# A minibinder against a DUF2846 protein

The target is a DUF2846 domain-containing protein from Pseudacidovorax.

Target sequence: MTQTRWHAFARRALPVALLGLAGCAALPGREAQVGGAYCFLNPLAHGRPGPCLDGPLPDEETTQDAWHFAPDPQALTVYVVRQNWSDGPHRVGVFLDGRPVADTLPATTLRLRMPPGVHLFALKAEDGRVRTLSVDGRAGDLRLLHIATVAGLWHTDYDWELEPDAVLQARARRTRLVADIRPRPAGSTKECR

Starting binder: MEVYPEEKDGKLIVYVDDDYAELEIEDDEDSAFYRDKDRNIDVFFEYDKKTKEWYVAGIAYPR

Predicted complex (target, then binder):
């Protein structure tokens, strides 16, 4: 590393006021894949699009709130923290009680606030491999779950890993919060999607 | 766009083109996250214990 100093120049953010058209089409100049709200950009792939997560992404205020790790007195709160980058950007889907709730990329976190009781979490890798974890909690409980990556000889493996809460909270703060969801109970008939 | 890190005096200096930012890192941290709001990108860094260097592990962009 031979060059250690740069002179910073302020960049002007130009406002884009296209509120009336937000639901109609992708704006010109966007580089993300269709349907993606958070996309990997491989720095060695000349801007070739990588995997994307669906949206919407939590805003900055919601994210800062999430990093307080405050329990919800009416819900079981579960954070799902996905391990740092290891082999490359692969989606790992998170399922709750047989229903998909969100996908993850490396260094991303989900906040899920669900009804109290017993819940079955599953991670599903892109190759279809599944690992489950049962979580039981009451209103006002908070759990942190970790999706750990194990590099295999031929493919990446994933599993649920338990770590101390303080460790996972610190890890989560070094990730992007990509979902803040209140999953509905299984069998609900009045879901809006 | 050029992005790279440099560890200096207990901090991680993140260079992005003509700009830079400083991130505080603790002794036991092996990852760091920099959100560049002006460029609307997220930059992820990891520490390679074998080479003893920080590197760009990934870049993502929100929409």

Every structure and binding outcome here comes from prediction, and none has been measured.

## Around target W85 and L41, and a binder loop

Q: Binder E46 lies against target W85 and hydrogen-bonds to its backbone. What does E46→H do?

A: It is expected to reduce affinity. Histidine only grazes W85, and the binder shifts, trading some contacts elsewhere for others. Glutamate's carboxylate may suit this spot better than a ring does.

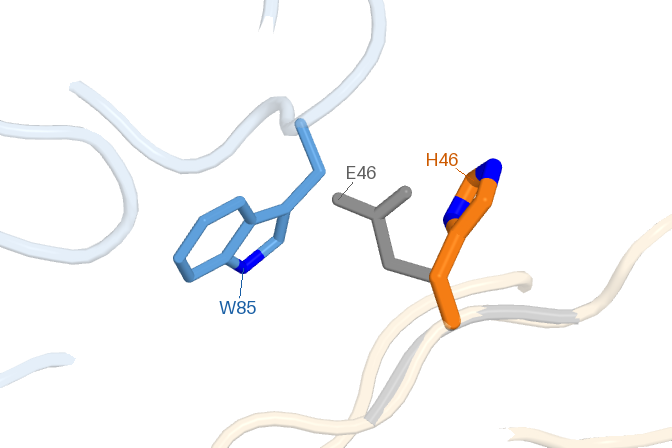
E46→H beside target W85, with the old side chain in gray, the new one in orange and the target in blue. Throughout, dashed lines are the polar contacts of just the one model drawn; the description keeps to bonds found in a majority of the models.

Q: Binder I59 rests on target L41, and their backbones share a hydrogen bond. How does I59→T fare?

A: Predicted affinity stays about level, so the start remains the running best. In a shifted pose, threonine loses the packing but keeps the backbone bond, which is probably the more important contact.

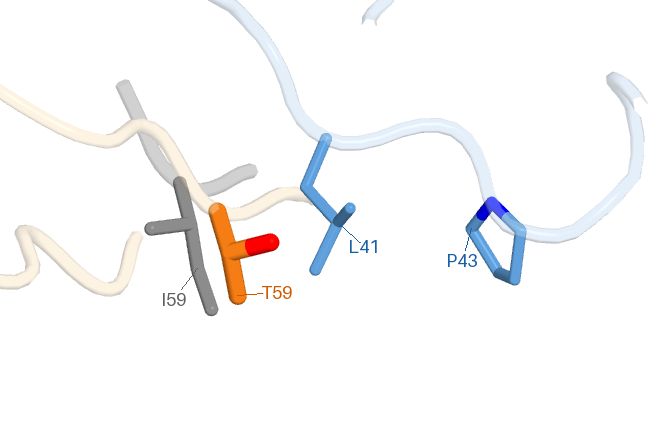
I59→T with target L41 and P43.

Q: Binder D17 sits in a loop with no consistent target contact. What follows from D17→E?

A: Affinity is expected to be essentially unchanged. Glutamate finds no steady partner either, though the pose moves and binder R63 stops resting on target G36. Keeping the same charge outside the interface plausibly matters little.

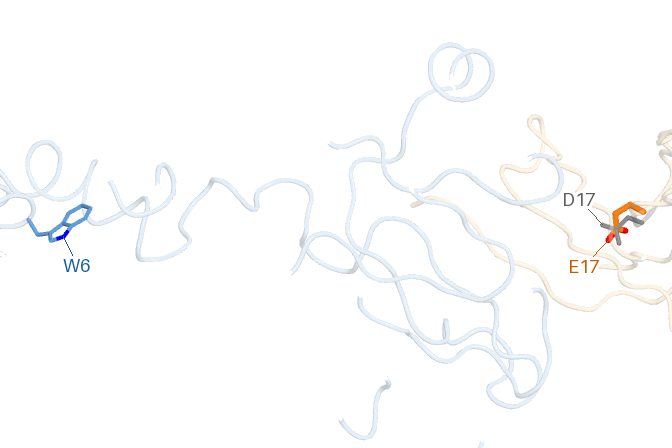
D17→E with target W6.

Q: What if binder E46, with its packing and hydrogen bond at target W85, undergoes E46→M?

A: This mutant is expected to reduce affinity. The binder adopts a different pose, with methionine against target K124. Methionine has similar reach but no carboxylate, which suggests that the polar tip helps position the binder.

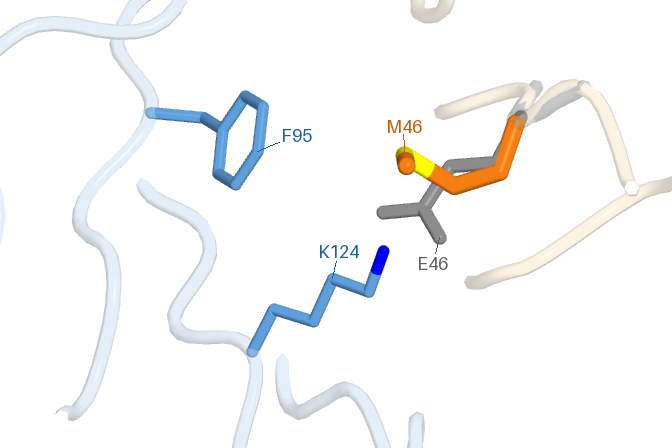
E46→M with target F95 and K124, the old binder laid onto the new pose.

## The hydrophobic surface from target Y38 to W85

Q: On the binder's sixth strand, A60 touches target Y38, while P62 touches target Y38 and L57. What comes of A60→F + P62→I?

A: The pair is expected to enhance affinity, and this mutant becomes the running best. F60 reaches across target Y38, C39, F40, W85 and L105, while I62 keeps proline's partners. The pose shifts, and a few contacts go, including binder E46's hydrogen bond to target W85. The ring probably fills hydrophobic space that alanine leaves open, and isoleucine generally suits a strand better than proline, but neither change is tested alone.

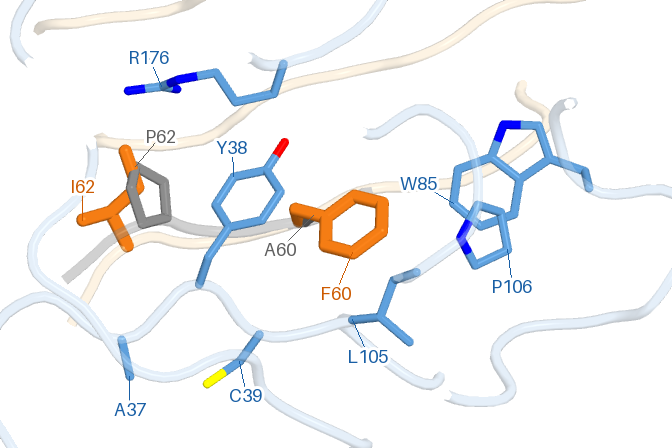
A60→F + P62→I among target Y38, C39, W85 and L105, the old binder laid onto the new pose.

Q: Binder E46 now simply leans on target W85. What is the effect of E46→F?

A: Reduced affinity is expected. The pose shifts and phenylalanine makes no lasting contact with the target. Glutamate apparently contributes even where its hydrogen bond is not seen.

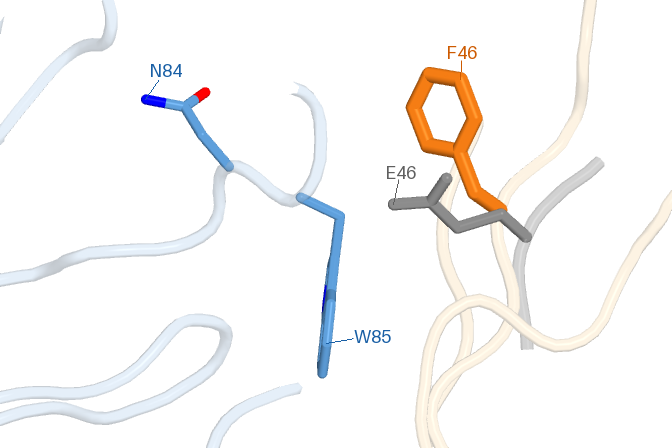
E46→F near target N84 and W85.

## The arginine patch at target R174 and R176

Q: Binder E29, in a loop, lies against target R174 and forms a salt bridge with it. Binder F33, on the fourth strand, covers target R174 and T175. How does E29→D + F33→A turn out?

A: Together they are expected to enhance affinity, and both are carried forward. The pose adjusts, with D29 only brushing R174 and A33 still resting against it. Smaller side chains may let the binder settle more comfortably, but the contacts do not explain the gain or show which change supplies it.

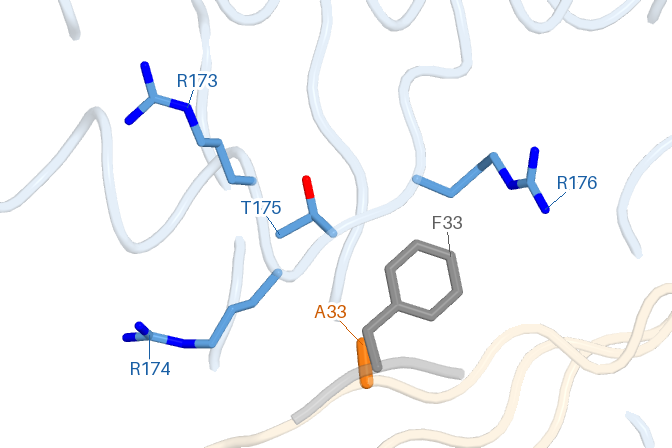
F33→A beside target R174, T175 and R176.

Q: Binder R35, also on the fourth strand, forms a salt bridge with target E60 and lies against the positively charged target R176. What does R35→H bring?

A: The change is expected to enhance affinity and joins the running best. In the shifted pose, histidine has only faint contact with target T175 and R176. Relief from repulsion between the arginines likely outweighs the lost salt bridge.

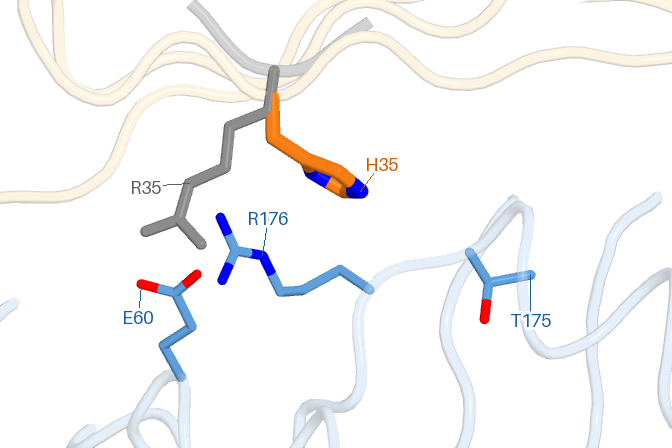
R35→H with target E60, T175 and R176.

## The binder's fifth and sixth strands

Q: Binder A57, on the sixth strand, sets its methyl group against target W85. What happens with A57→G?

A: Little difference in affinity is predicted, and alanine stays. Glycine hardly reaches W85, while binder E46 regains its hydrogen bond to that residue's backbone. The two effects may offset each other.

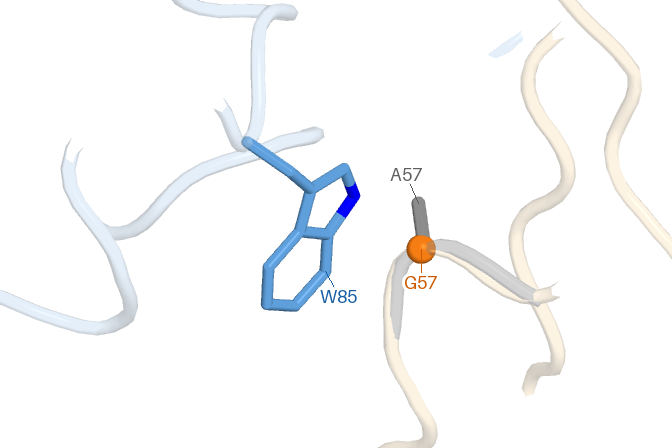
A57→G beside target W85, the old binder laid onto the new pose.

Q: Binder F44, on the fifth strand, contacts target W85, A107 and T175, and binder F60 spans target Y38, C39, F40, W85 and L105. What about F44→H + F60→P?

A: This mutant is expected to reduce affinity sharply. It cannot be placed reliably on the target, so its contacts are unknown. Replacing both phenyl rings probably strips the hydrophobic center, and proline may also distort the sixth strand.

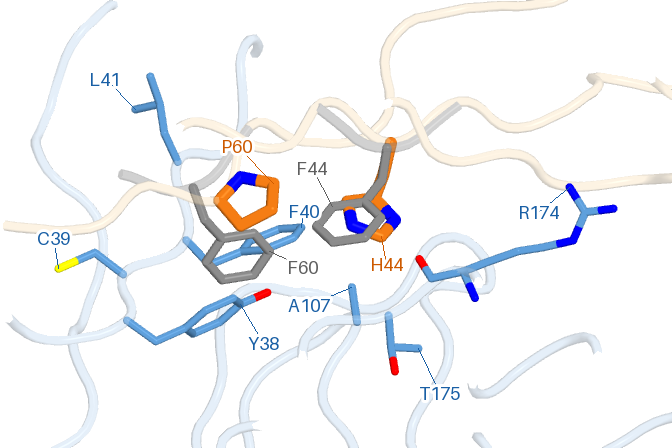
F44→H + F60→P with target Y38, C39, F40, A107 and T175.

Q: Binder E46 holds a negative charge next to target W85. What does reversing it with E46→K do?

A: The reversal is expected to reduce affinity. Lysine merely skims target N84 and W85, suggesting that a long, charged side chain cannot stand in for the acid.

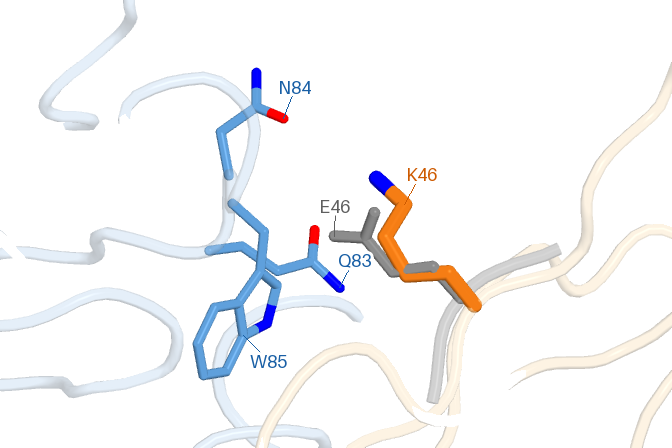
E46→K near target Q83, N84 and W85.

Q: With D29, A33 and H35 now in the binder, E46 still rests on target W85. How does E46→F fare in this setting?

A: Here it is expected to reduce affinity greatly. The ring does lie against W85 in a shifted pose, so touching the tryptophan seems insufficient without the carboxylate. The contacts do not explain the larger penalty.

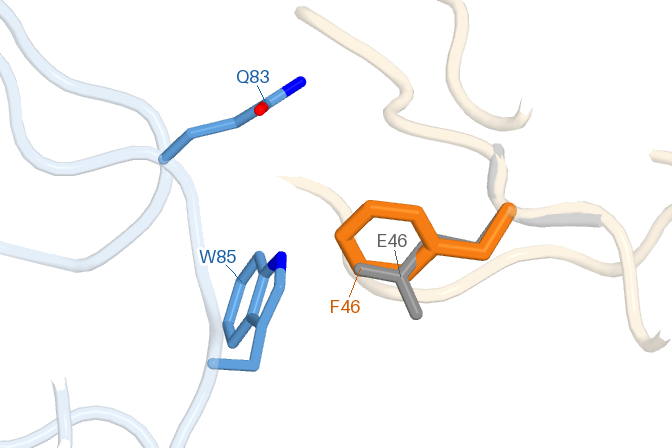
E46→F with target Q83 and W85, the old binder laid onto the new pose.

Q: Binder Y61 makes a backbone hydrogen bond with target C39 and lies against target C39 and L41. What results from Y61→M?

A: Affinity is expected to hold roughly steady, and tyrosine is retained. Methionine preserves the backbone bond and the L41 contact, though not the packing against C39. As at binder position 59, strand pairing seems to count for more than the side chain.

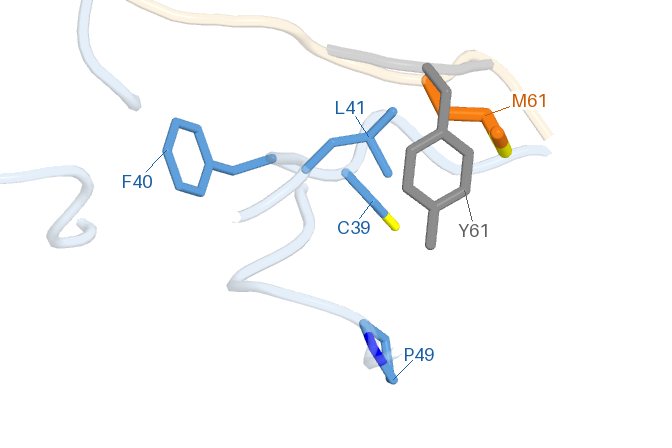
Y61→M with target C39, F40, L41 and P49.

## Across the binder's sheet, rim and center

Q: Binder S31 hydrogen-bonds to target Q83 and R174. Binder D42 touches and hydrogen-bonds to target Y38, and forms a salt bridge with target R176. Where does S31→R + D42→Q lead?

A: A large reduction in affinity is expected, and no dependable binding arrangement emerges. Arginine may crowd and repel R174, while neutral glutamine cannot form the salt bridge. Either or both could be responsible.

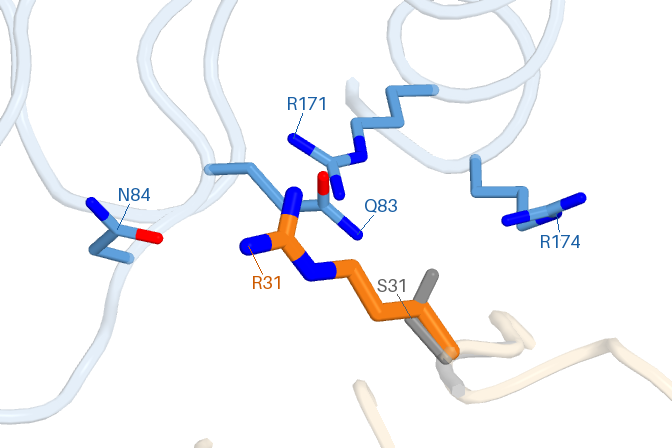
S31→R near target Q83, N84, R171 and R174, the mutant laid onto the earlier design's pose.

Q: Binder F44 sits among target W85, A107 and T175, and binder I62 meets target Y38 and L57. What does F44→D + I62→W do?

A: The combination is expected to reduce affinity substantially. D44 keeps only W85, while W62 retains isoleucine's partners. As the pose shifts, binder E46 regains its bond to target W85, but binder R63 loses its backbone bond with target A37. A charge in a largely nonpolar site is a plausible cause, though tryptophan's bulk may contribute.

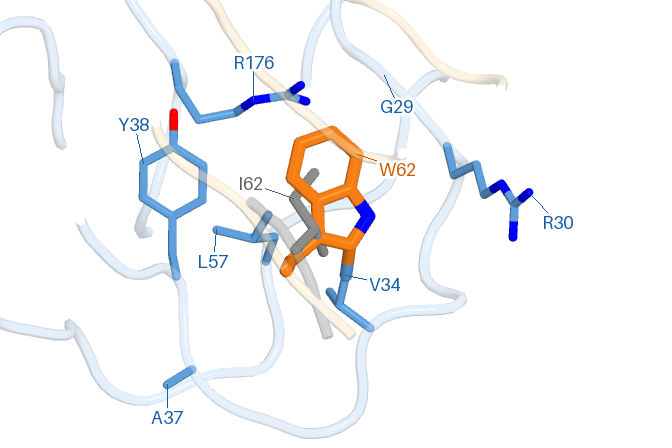
I62→W near target A37, Y38 and L57, the old binder laid onto the new pose.

Q: What does F44→H do alone, where the binder's phenyl ring meets target W85, A107 and T175?

A: It is expected to reduce affinity. Histidine touches the same residues, so the difference presumably lies in chemistry: a smaller, more polar ring buries less hydrophobic surface and is harder to take out of water.

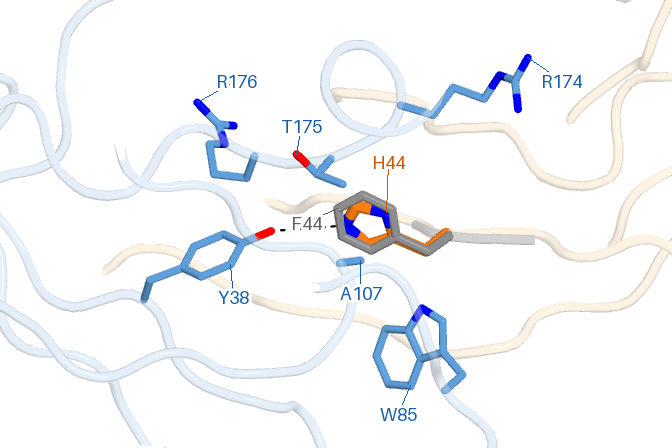
F44→H among target W85, A107 and T175.

Q: Binder A33 rests on target R174, and binder H35 lightly brushes target T175 and R176. How does A33→F + H35→F compare?

A: The two changes are expected to reduce affinity. F33 spreads over R174, T175 and R176, while F35 scarcely meets R176. Binder K37 loses its salt bridge with target E60, and binder Y61 its packing against target C39. Added bulk here may cost contacts elsewhere, although neither change is isolated.

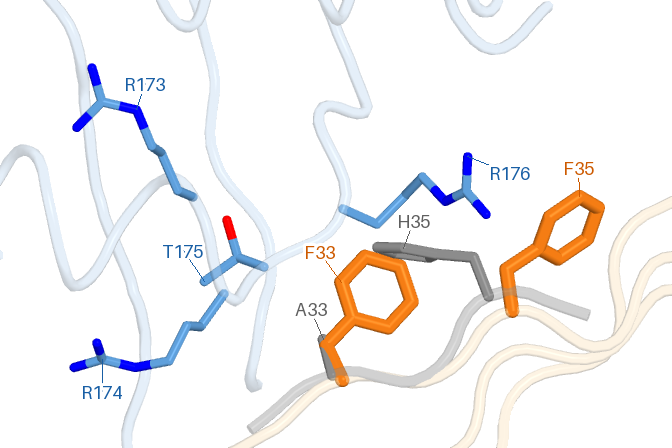
A33→F + H35→F beside target R174, T175 and R176.

Q: Binder A57 touches target W85, as does binder F60, which also meets target Y38, C39, F40 and L105. What is the outcome of A57→Q + F60→E?

A: This mutant is expected to reduce affinity steeply, and its position on the target is too uncertain to assign contacts. Glutamate probably suits the hydrophobic site poorly, and glutamine may be too large beside W85.

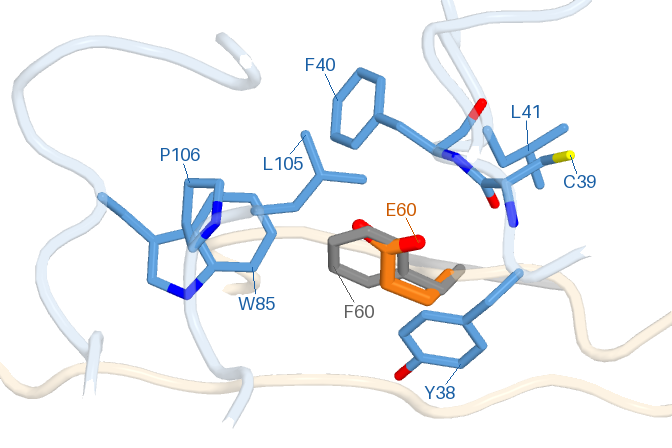
F60→E among target Y38, C39, F40, W85 and L105, the mutant laid onto the earlier design's pose.

## The interface as a whole

The best design overall carries E29→D + F33→A + R35→H + A60→F + P62→I, which together are expected to enhance affinity greatly over the start. Its interface is predicted with confidence.

Final binder: MEVYPEEKDGKLIVYVDDDYAELEIEDDDDSAAYHDKDRNIDVFFEYDKKTKEWYVAGIFYIR

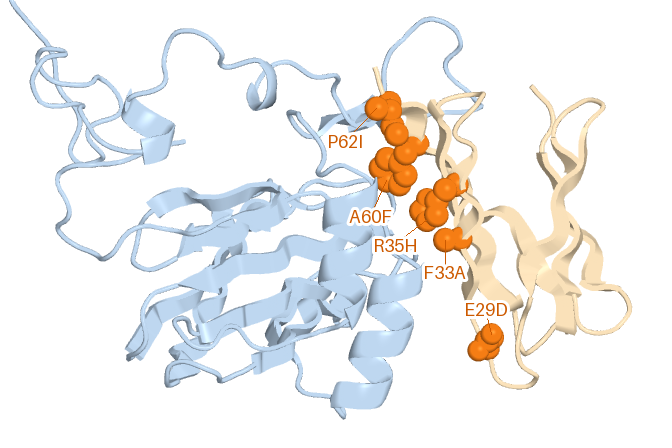
The final complex, with the target in pale blue, the binder in pale orange and side chains that differ from the start as orange spheres.

The predictions favor a hydrophobic center, with phenylalanine at binder positions 44 and 60 around target W85, and binder I62 against target Y38 and L57. Binder residues 59, 61 and 63 pair through their backbones with the target stretch from G36 to L41, and the side chains at 59 and 61 allow some variation. Beside target W85, a small residue serves at binder position 57, and glutamate at 46 outperforms every replacement tried.

At the rim, the predictions favor acidic or compact side chains facing the target's arginines. In the final model, binder D29 and D30 form salt bridges with target R174, D30 also with target R171, and binder D42 with target R176. Binder S31 supplies hydrogen bonds, A33 and H35 keep this side modest in bulk, and binder K37 pairs with target E60. The features to avoid, several inferred from paired changes, are positive charge or extra bulk near those arginines, polar residues at binder position 44, charge or proline at 60, and loss of the glutamate at 46.